# Design review: a minibinder against Arabidopsis IscA

This site posed a problem of mixed chemistry: exposed leucine, methionine and phenylalanine side chains lay beside charged residues and open backbone groups. A binder had to cover the greasy surface without stranding its polar neighbours away from water. The target was the chloroplastic iron-sulfur assembly protein IscA of Arabidopsis thaliana, and the binder was a helical protein of 74 residues.

Target sequence: SASVPAAPAMEGLKPAISLSENALKHLSKMRSERGEDLCLRIGVKQGGCSGMSYTMDFENRANARPDDSTIEYQGFTIVCDPKSMLFLFGMQLDYSDALIGGGFSFSNPNATQTCGCGKSFAAEM

Starting binder: PPPESAFERMSRVHRLFMRIIERFIRENGDNITEYAVERIARRYGFTEYEKDAFRFLMQQATERERERRRAANQ

Co-folded model of the target and the binder:
């Protein structure tokens, strides 16, 4: 089989988007249950109490566009449109099984404020 | 005029980043270095966050260019 050397990695490379262990487990379980090549589209849109809102959708890998950022994190694929990437660089997605307040949550280092629900944020750029 | 929203600013920054990256690849191919990233960041006055995001996007673009060249016409 052919092997192509990767370009030398630049020093100080930071993960663009990461998944907590809980988020990875939950997403992997969902992928296993479907039997499809599930990936996670994460993005932002205008709105929310702090001016920006996170969006999150599951989709087949085939729906990714050529100009999307595709980020492999520990065997799971995250897809992010190029504009949204500027808001999301360095964020971590977490997941909680709690009956109240459970679900996915977002930790964004670019956010200057977050809504109490964790689904919106303000950013400076 | 009303203040630019964070989303509007990000759209503008994204267009700027893509223009710079396209020019870089046209002139230098896939030969990205940290020196180039630092020089560009200084020329355009990027914040540290903008520089980190720019570096990531530029690395992705050069990787796609490298892949496209390998696969092109083959």
């Amino acid at each position: 089989s052919a092997s192509v050397p990767a370009a030398p990695a630049m020093e100080g490379l930071k993960p663009a988007i990461s998944l907590s262990e809980n988020a990875l487990k939950h997403l992997s379980k969902m992928r296993s249950e479907r039997g499809e090549d599930l990936c996670l589209r994460i993005g932002v849109k205008q709105g929310g109490c702090s001016g920006m809102s996170y969006t999150m959708d599951f989709e087949n890998r085939a729906n990714a566009r050529p100009d999307d950022s595709t980020i492999e994190y520990q065997g799971f694929t995250i897809v992010c449109d190029p504009k949204s990437m500027l808001f999301l660089f360095g964020m971590q997605l977490d997941y909680s099984d709690a009956l109240i307040g459970g679900g996915f949550s977002f930790s964004n280092p670019n956010a200057t404020q977050t809504c109490g629900c964790g689904k919106s944020f303000a950013a400076e750029m | 005029p009303p203040p630019e929203s964070a989303f509007e600013r990000m759209s503008r920054v994204h267009r700027l980043f893509m223009r710079i990256i396209e020019r870089f690849i046209r002139e230098n191919g896939d030969n990205i270095t940290e020196y180039a990233v630092e020089r560009i960041a200084r020329r355009y006055g990027f914040t540290e966050y903008e520089k980190d995001a720019f570096r990531f996007l530029m690395q992705q673009a050069t990787e796609r260019e490298r892949e496209r060249r390998r696969a092109a016409n083959q």

Every structure and outcome here was computed, not measured in a laboratory. Each step mutated the reference, meaning the best binder so far, and was judged against it.

1. The mutations F56H and Q59M, both in helix 3, were together predicted to be neutral for binding. The starting binder had no reliable placement on the target, so there were no earlier contacts to compare. In the variant, H56 lay against target A16, M85 and F89 and hydrogen-bonded to S69, while M59 met target M10 and L13. These contacts brought no clear advantage, and the start remained the reference.

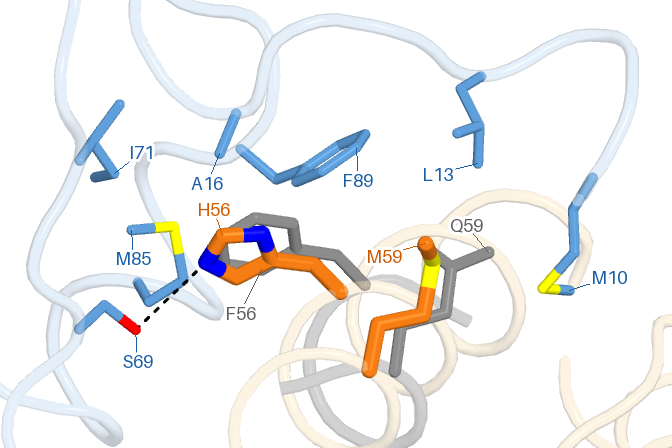
F56H and Q59M near target M10, L13, A16, S69, M85 and F89, with old side chains gray, new ones orange and target residues blue. Dashes in these pictures mark polar contacts in a single prediction; only those that persist from model to model count as bonds in the text.

2. The variant with R9Q and M10Y showed a loss in predicted affinity and was dropped. Helix 1 gave up a positive charge and traded a flexible side chain for an aromatic ring. Neither binder could be placed with confidence, so contacts could not explain the loss.

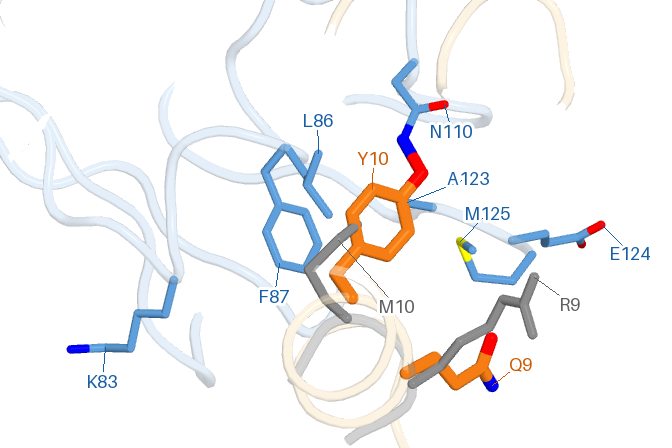
R9Q and M10Y near target K83, L86, F87 and M125.

3. Together, I21K and A53V stabilized the modelled complex and entered the reference. The binder now took a defined position. K21 in helix 1 formed a salt bridge with target D67, and V53 in helix 3 nestled against target M85, L86 and F89. Charge pairing and added hydrophobic bulk were both plausible causes, and neither was tested alone.

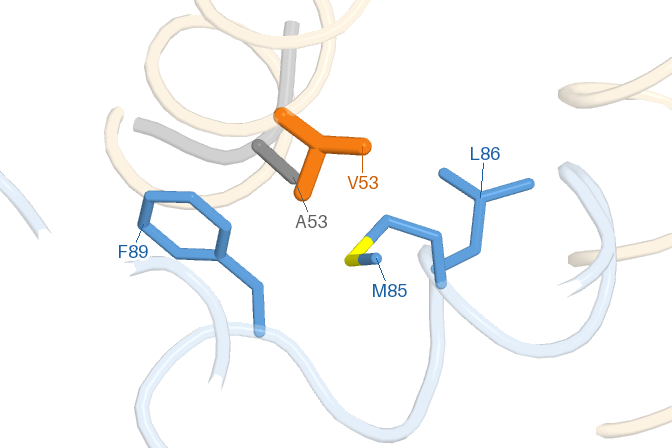
A53V with target M85, L86 and F89.

4. What Y49W and V53L did was reduce predicted binding sharply, and both were discarded. In the reference, Y49 in helix 3 had hydrogen-bonded to the backbone of target L86, F87 and F89, close to the patch under binder V53. With both side chains enlarged, the binder lost its defined position. Crowding was a reasonable inference, though either mutation could have caused it.

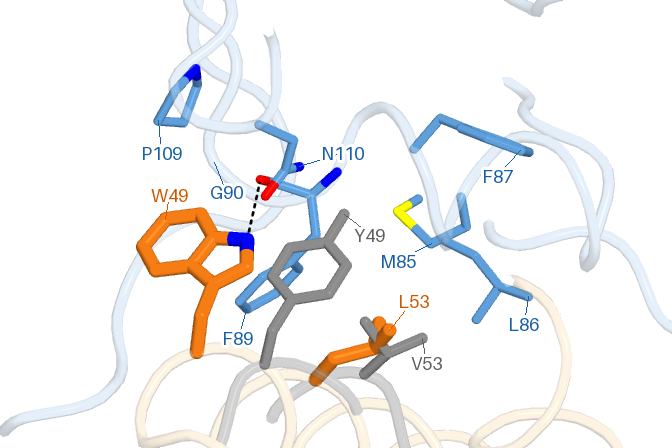
Y49W and V53L near target M85, L86, F87, F89 and N110.

5. M10A and Y49T appeared to leave predicted affinity higher, and both were carried forward. Binder M10 had touched target L86 and F87; A10 kept both and also reached K83. T49 gave up the tyrosine's backbone bonds and packing for a hydrogen bond to target N110. Smaller side chains may have let the helices settle closer, but the credit belonged to the pair.

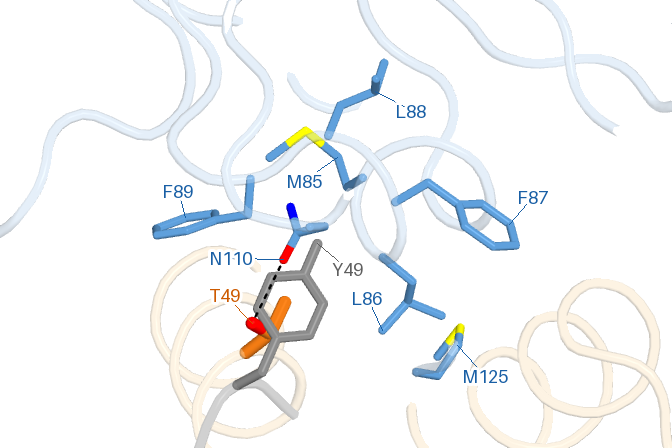
Y49T with target L86, F87, F89 and N110.

6. S11N with E50F merited a look, as it severely impaired modelled binding. S11 in helix 1 had hydrogen-bonded to target K83, and E50 in helix 3 had only grazed target L86. The variant had no dependable placement and was rejected. A rigid ring at position 50 may have fitted poorly, but the asparagine could not be cleared of blame.

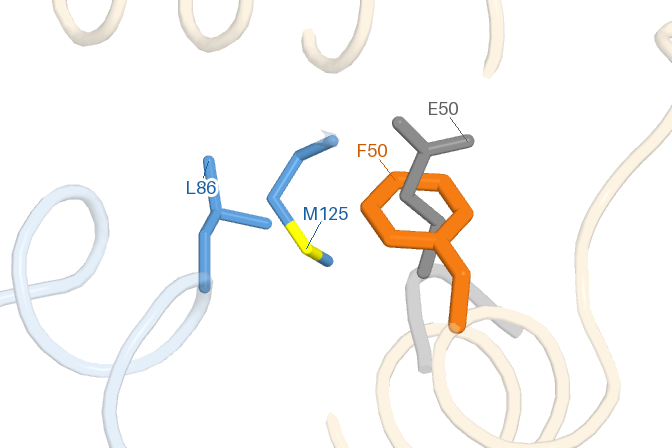
E50F beside target L86 and M125.

7. For D52F and R64S, both in helix 3, the computed verdict was destabilizing, and the reference stood. F52 kept contact with target F89 and reached L13, but forfeited the aspartate's salt bridge to target K14. S64 lost the arginine's hydrogen bonds to the backbone of target P66 and D68. Either polar loss might have outweighed the new hydrophobic contact.

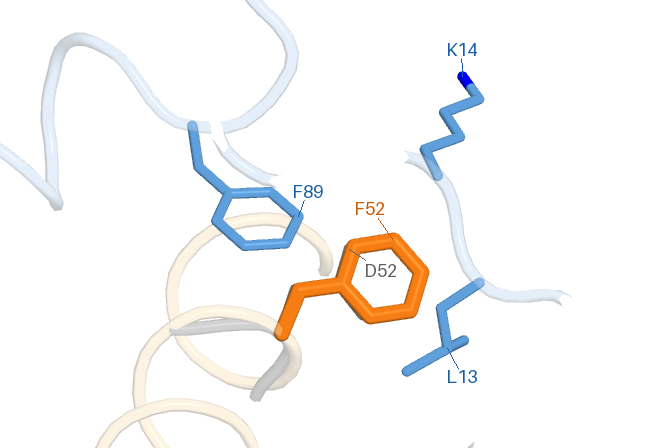
D52F with target L13, K14 and F89.

8. The variant with S11A and I32L showed essentially no change in predicted affinity and was not kept. A11 merely brushed target K83, where serine had made a hydrogen bond, suggesting that this bond was dispensable. Binder position 32, in a loop, made no lasting target contact with either side chain.

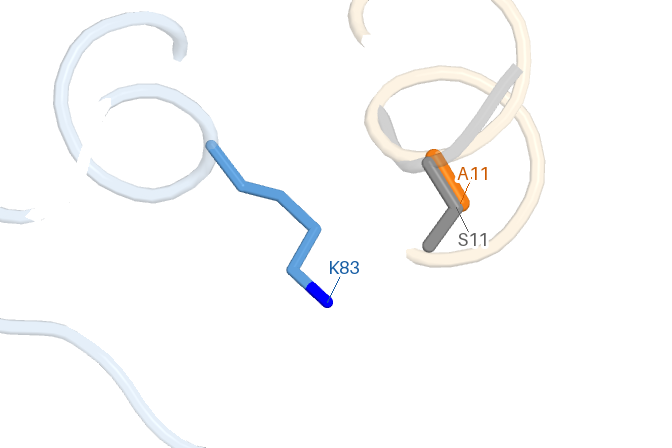
S11A beside target K83.

9. A6I and S11Q, both in helix 1, destabilized the modelled complex and were set aside. A6 had skimmed target F87, A123 and M125, whereas I6 pressed against target M52, F87 and A123. Q11 lay along target K83 without the serine's hydrogen bond. Binder A10 lost target L86, so added bulk at the edge may have disturbed the central fit.

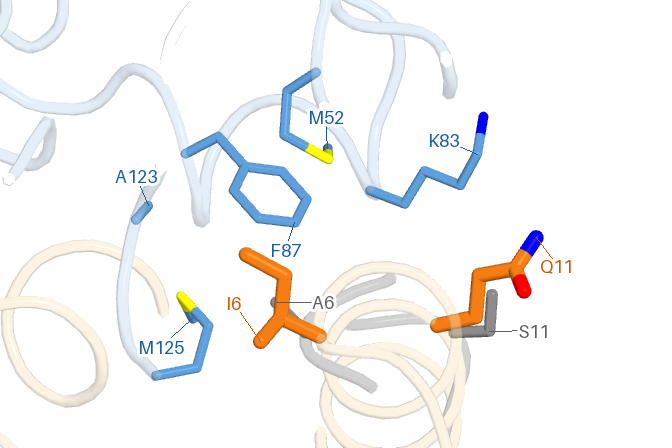
A6I and S11Q with target M52, K83, F87, A123 and M125.

10. What F7K did, in essence, was leave predicted binding as it was, so F7 stayed. In helix 1, the ring had rested against target Q46, M52, K83 and F87. The lysine kept the Q46 contact and brought a like charge near target K83. The contacts did not explain why this unfavorable-looking exchange was tolerated.

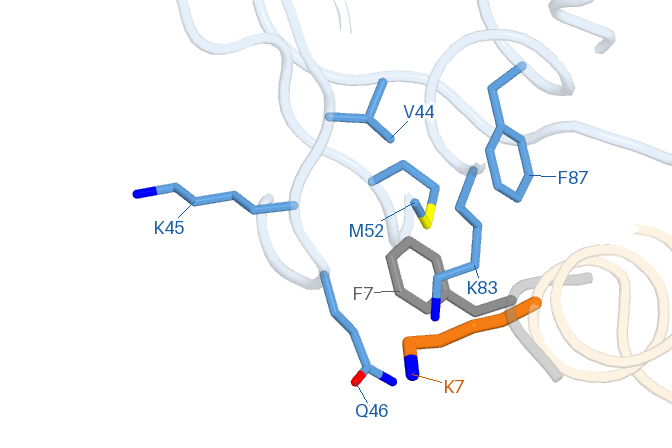
F7K near target Q46, M52, K83 and F87.

11. F17M appeared to leave predicted affinity lower and was not adopted. Both side chains reached from helix 1 to target L86, while elsewhere binder F7 lost target M52 and binder F56 lost target F89. Those losses also occurred in neutral variants. More plausibly, the broad, rigid ring covered the leucine or braced the binder better than flexible methionine.

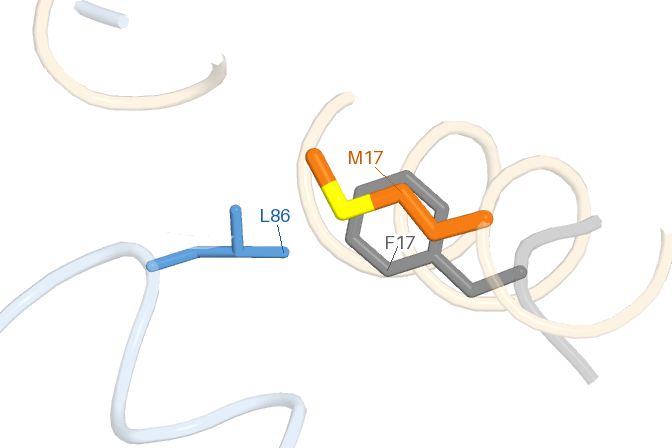
F17M beside target L86.

12. S11E with D52N merited a look, as it hardly moved modelled binding. E11 replaced the serine's hydrogen bond to target K83 with a salt bridge, while N52 lost the bridge to target K14 but stayed against F89. The changes may have cancelled, or both may have mattered little. The reference was unchanged.

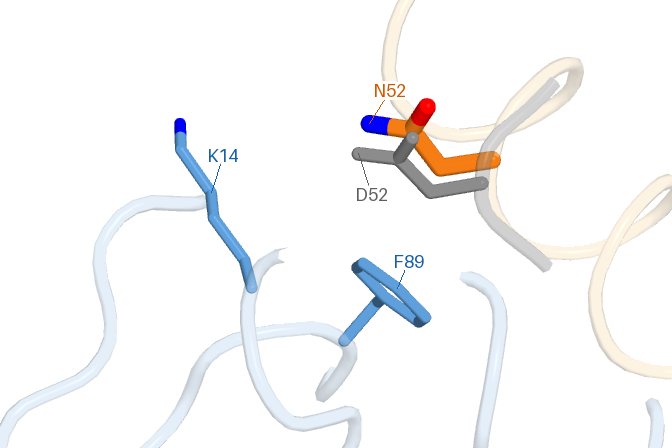
D52N with target K14 and F89.

13. For D52Y alone, the computed verdict was neutral, and D52 was retained. Tyrosine exchanged the salt bridge with target K14 for contact with target M10 and L13, and still touched F89. Since an aromatic ring was tolerated here, R64S became the likelier cause of the loss in step 7.

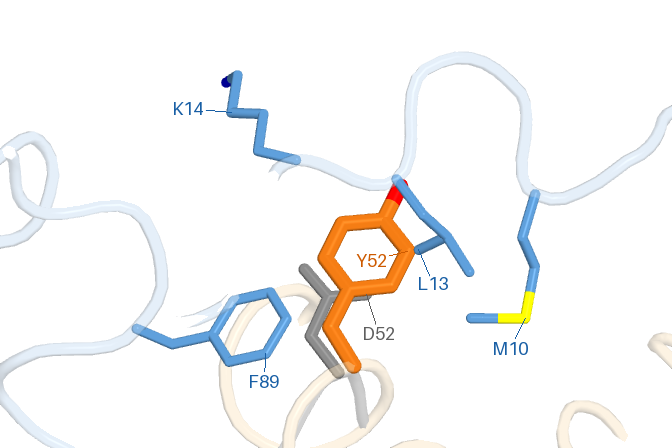
D52Y with target M10, L13, K14 and F89.

14. The variant with H14W and Q60Y showed about the same predicted affinity and was not taken forward. It sat differently on the target, however. Position 14 in helix 1 moved from target P82 to L86. Position 60 in helix 3 left target S69 and T70 for G51, M52 and M125, with a hydrogen bond to the A123 backbone. The tie therefore said little about either mutation in the original arrangement.

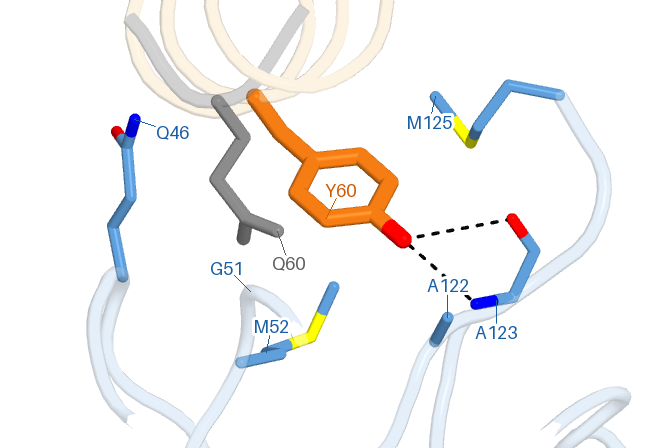
Q60Y near target G51, M52, A123 and M125, with the old binder laid onto the new pose.

15. E50M left the modelled complex about as stable as before, and the reference held. Glutamate had only grazed target L86, and methionine made similarly faint contact with L86 and M125. The position seemed to need no charge, and to gain nothing from a flexible hydrophobic chain.

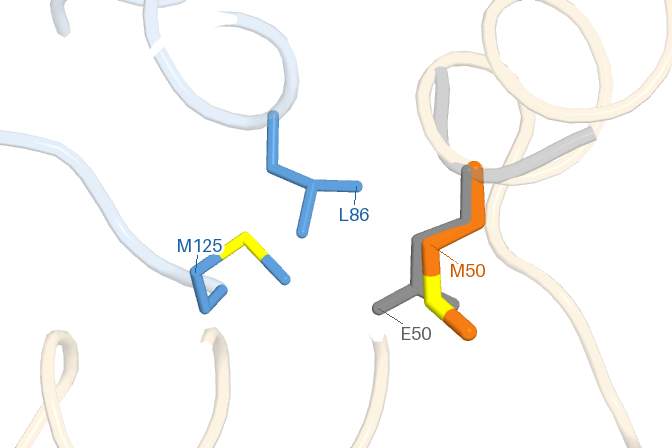
E50M beside target L86 and M125.

16. What F56H did was boost predicted binding, and it joined the reference. Phenylalanine had touched target A16, S69, I71, M85 and F89. The smaller histidine kept A16 and F89 and hydrogen-bonded to S69, while binder R64 gained a bond to target T70. A polar ring probably suited this border between greasy and polar surface. Its lack of benefit in step 1 may have reflected the accompanying Q59M or the absence of the later mutations.

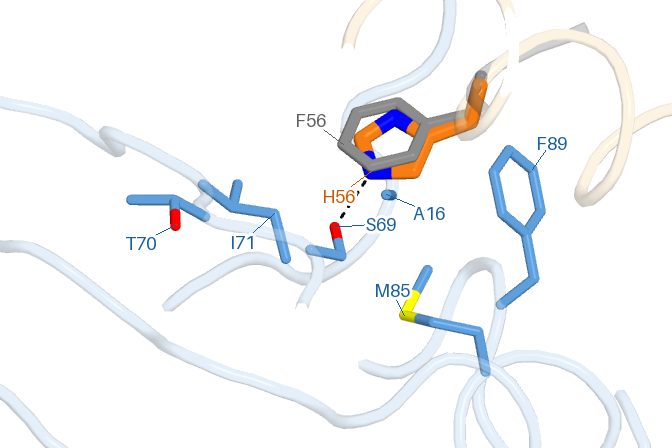
F56H with target A16, S69, T70, I71, M85 and F89.

17. H14M and T49Q appeared to leave predicted affinity lower, and neither was kept. M14 preserved the histidine's contacts with target P82 and K83 and added L86. Q49 retained a hydrogen bond to target N110 and added one to the L86 backbone. However, binder L57 lost target P82, binder E50 lost L86 and binder R64 lost its T70 bond, suggesting that the longer side chains had shifted helix 3.

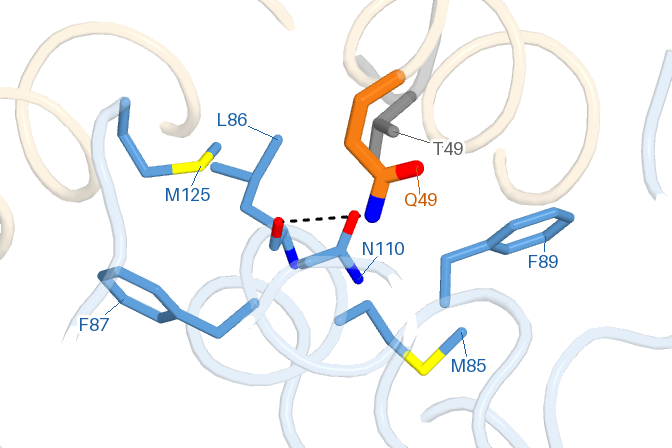
T49Q near target L86, F89 and N110.

The best design overall came from step 16 and carried M10A, I21K, Y49T, A53V and F56H. It was predicted to bind far better than the start, with a confidently modelled interface.

Final binder: PPPESAFERASRVHRLFMRIKERFIRENGDNITEYAVERIARRYGFTETEKDVFRHLMQQATERERERRRAANQ

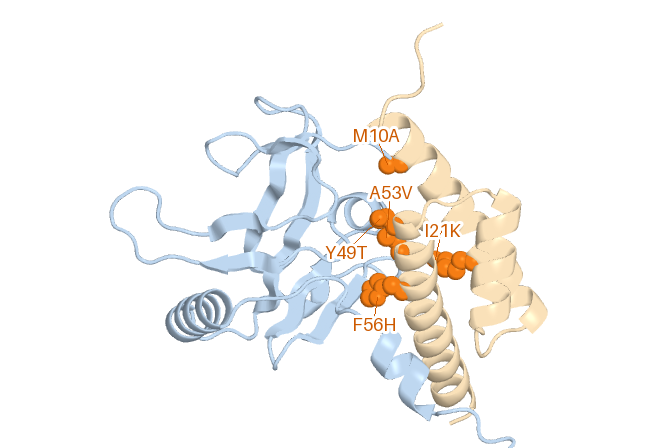
The whole final complex, with the target pale blue, the binder pale orange and side chains that differ from the start as orange spheres.

The predictions favored two helices fitted closely over target M85, L86, F87 and F89. On the binder, that meant compact side chains at A10, T49 and V53, with an aromatic ring at F17. Polar partners surrounded this centre: K21 for target D67, H56 for target S69, and Q60 and R64 for backbone groups at target P66, D68 and T70. Only the preferences at 17 and 56 rested on single mutations; the others were inferred from pairs and contacts. Binder positions 7, 11, 50 and 52 accepted some substitutions without predicted gain.

The predictions argued against methionine at 17 and, less directly, against removing R64. They also disfavored added bulk in the pairs at 49 and 53, 11 and 50, and 6 and 11. Extra contacts at a mutated residue were a poor guide unless the rest of the interface held its fit.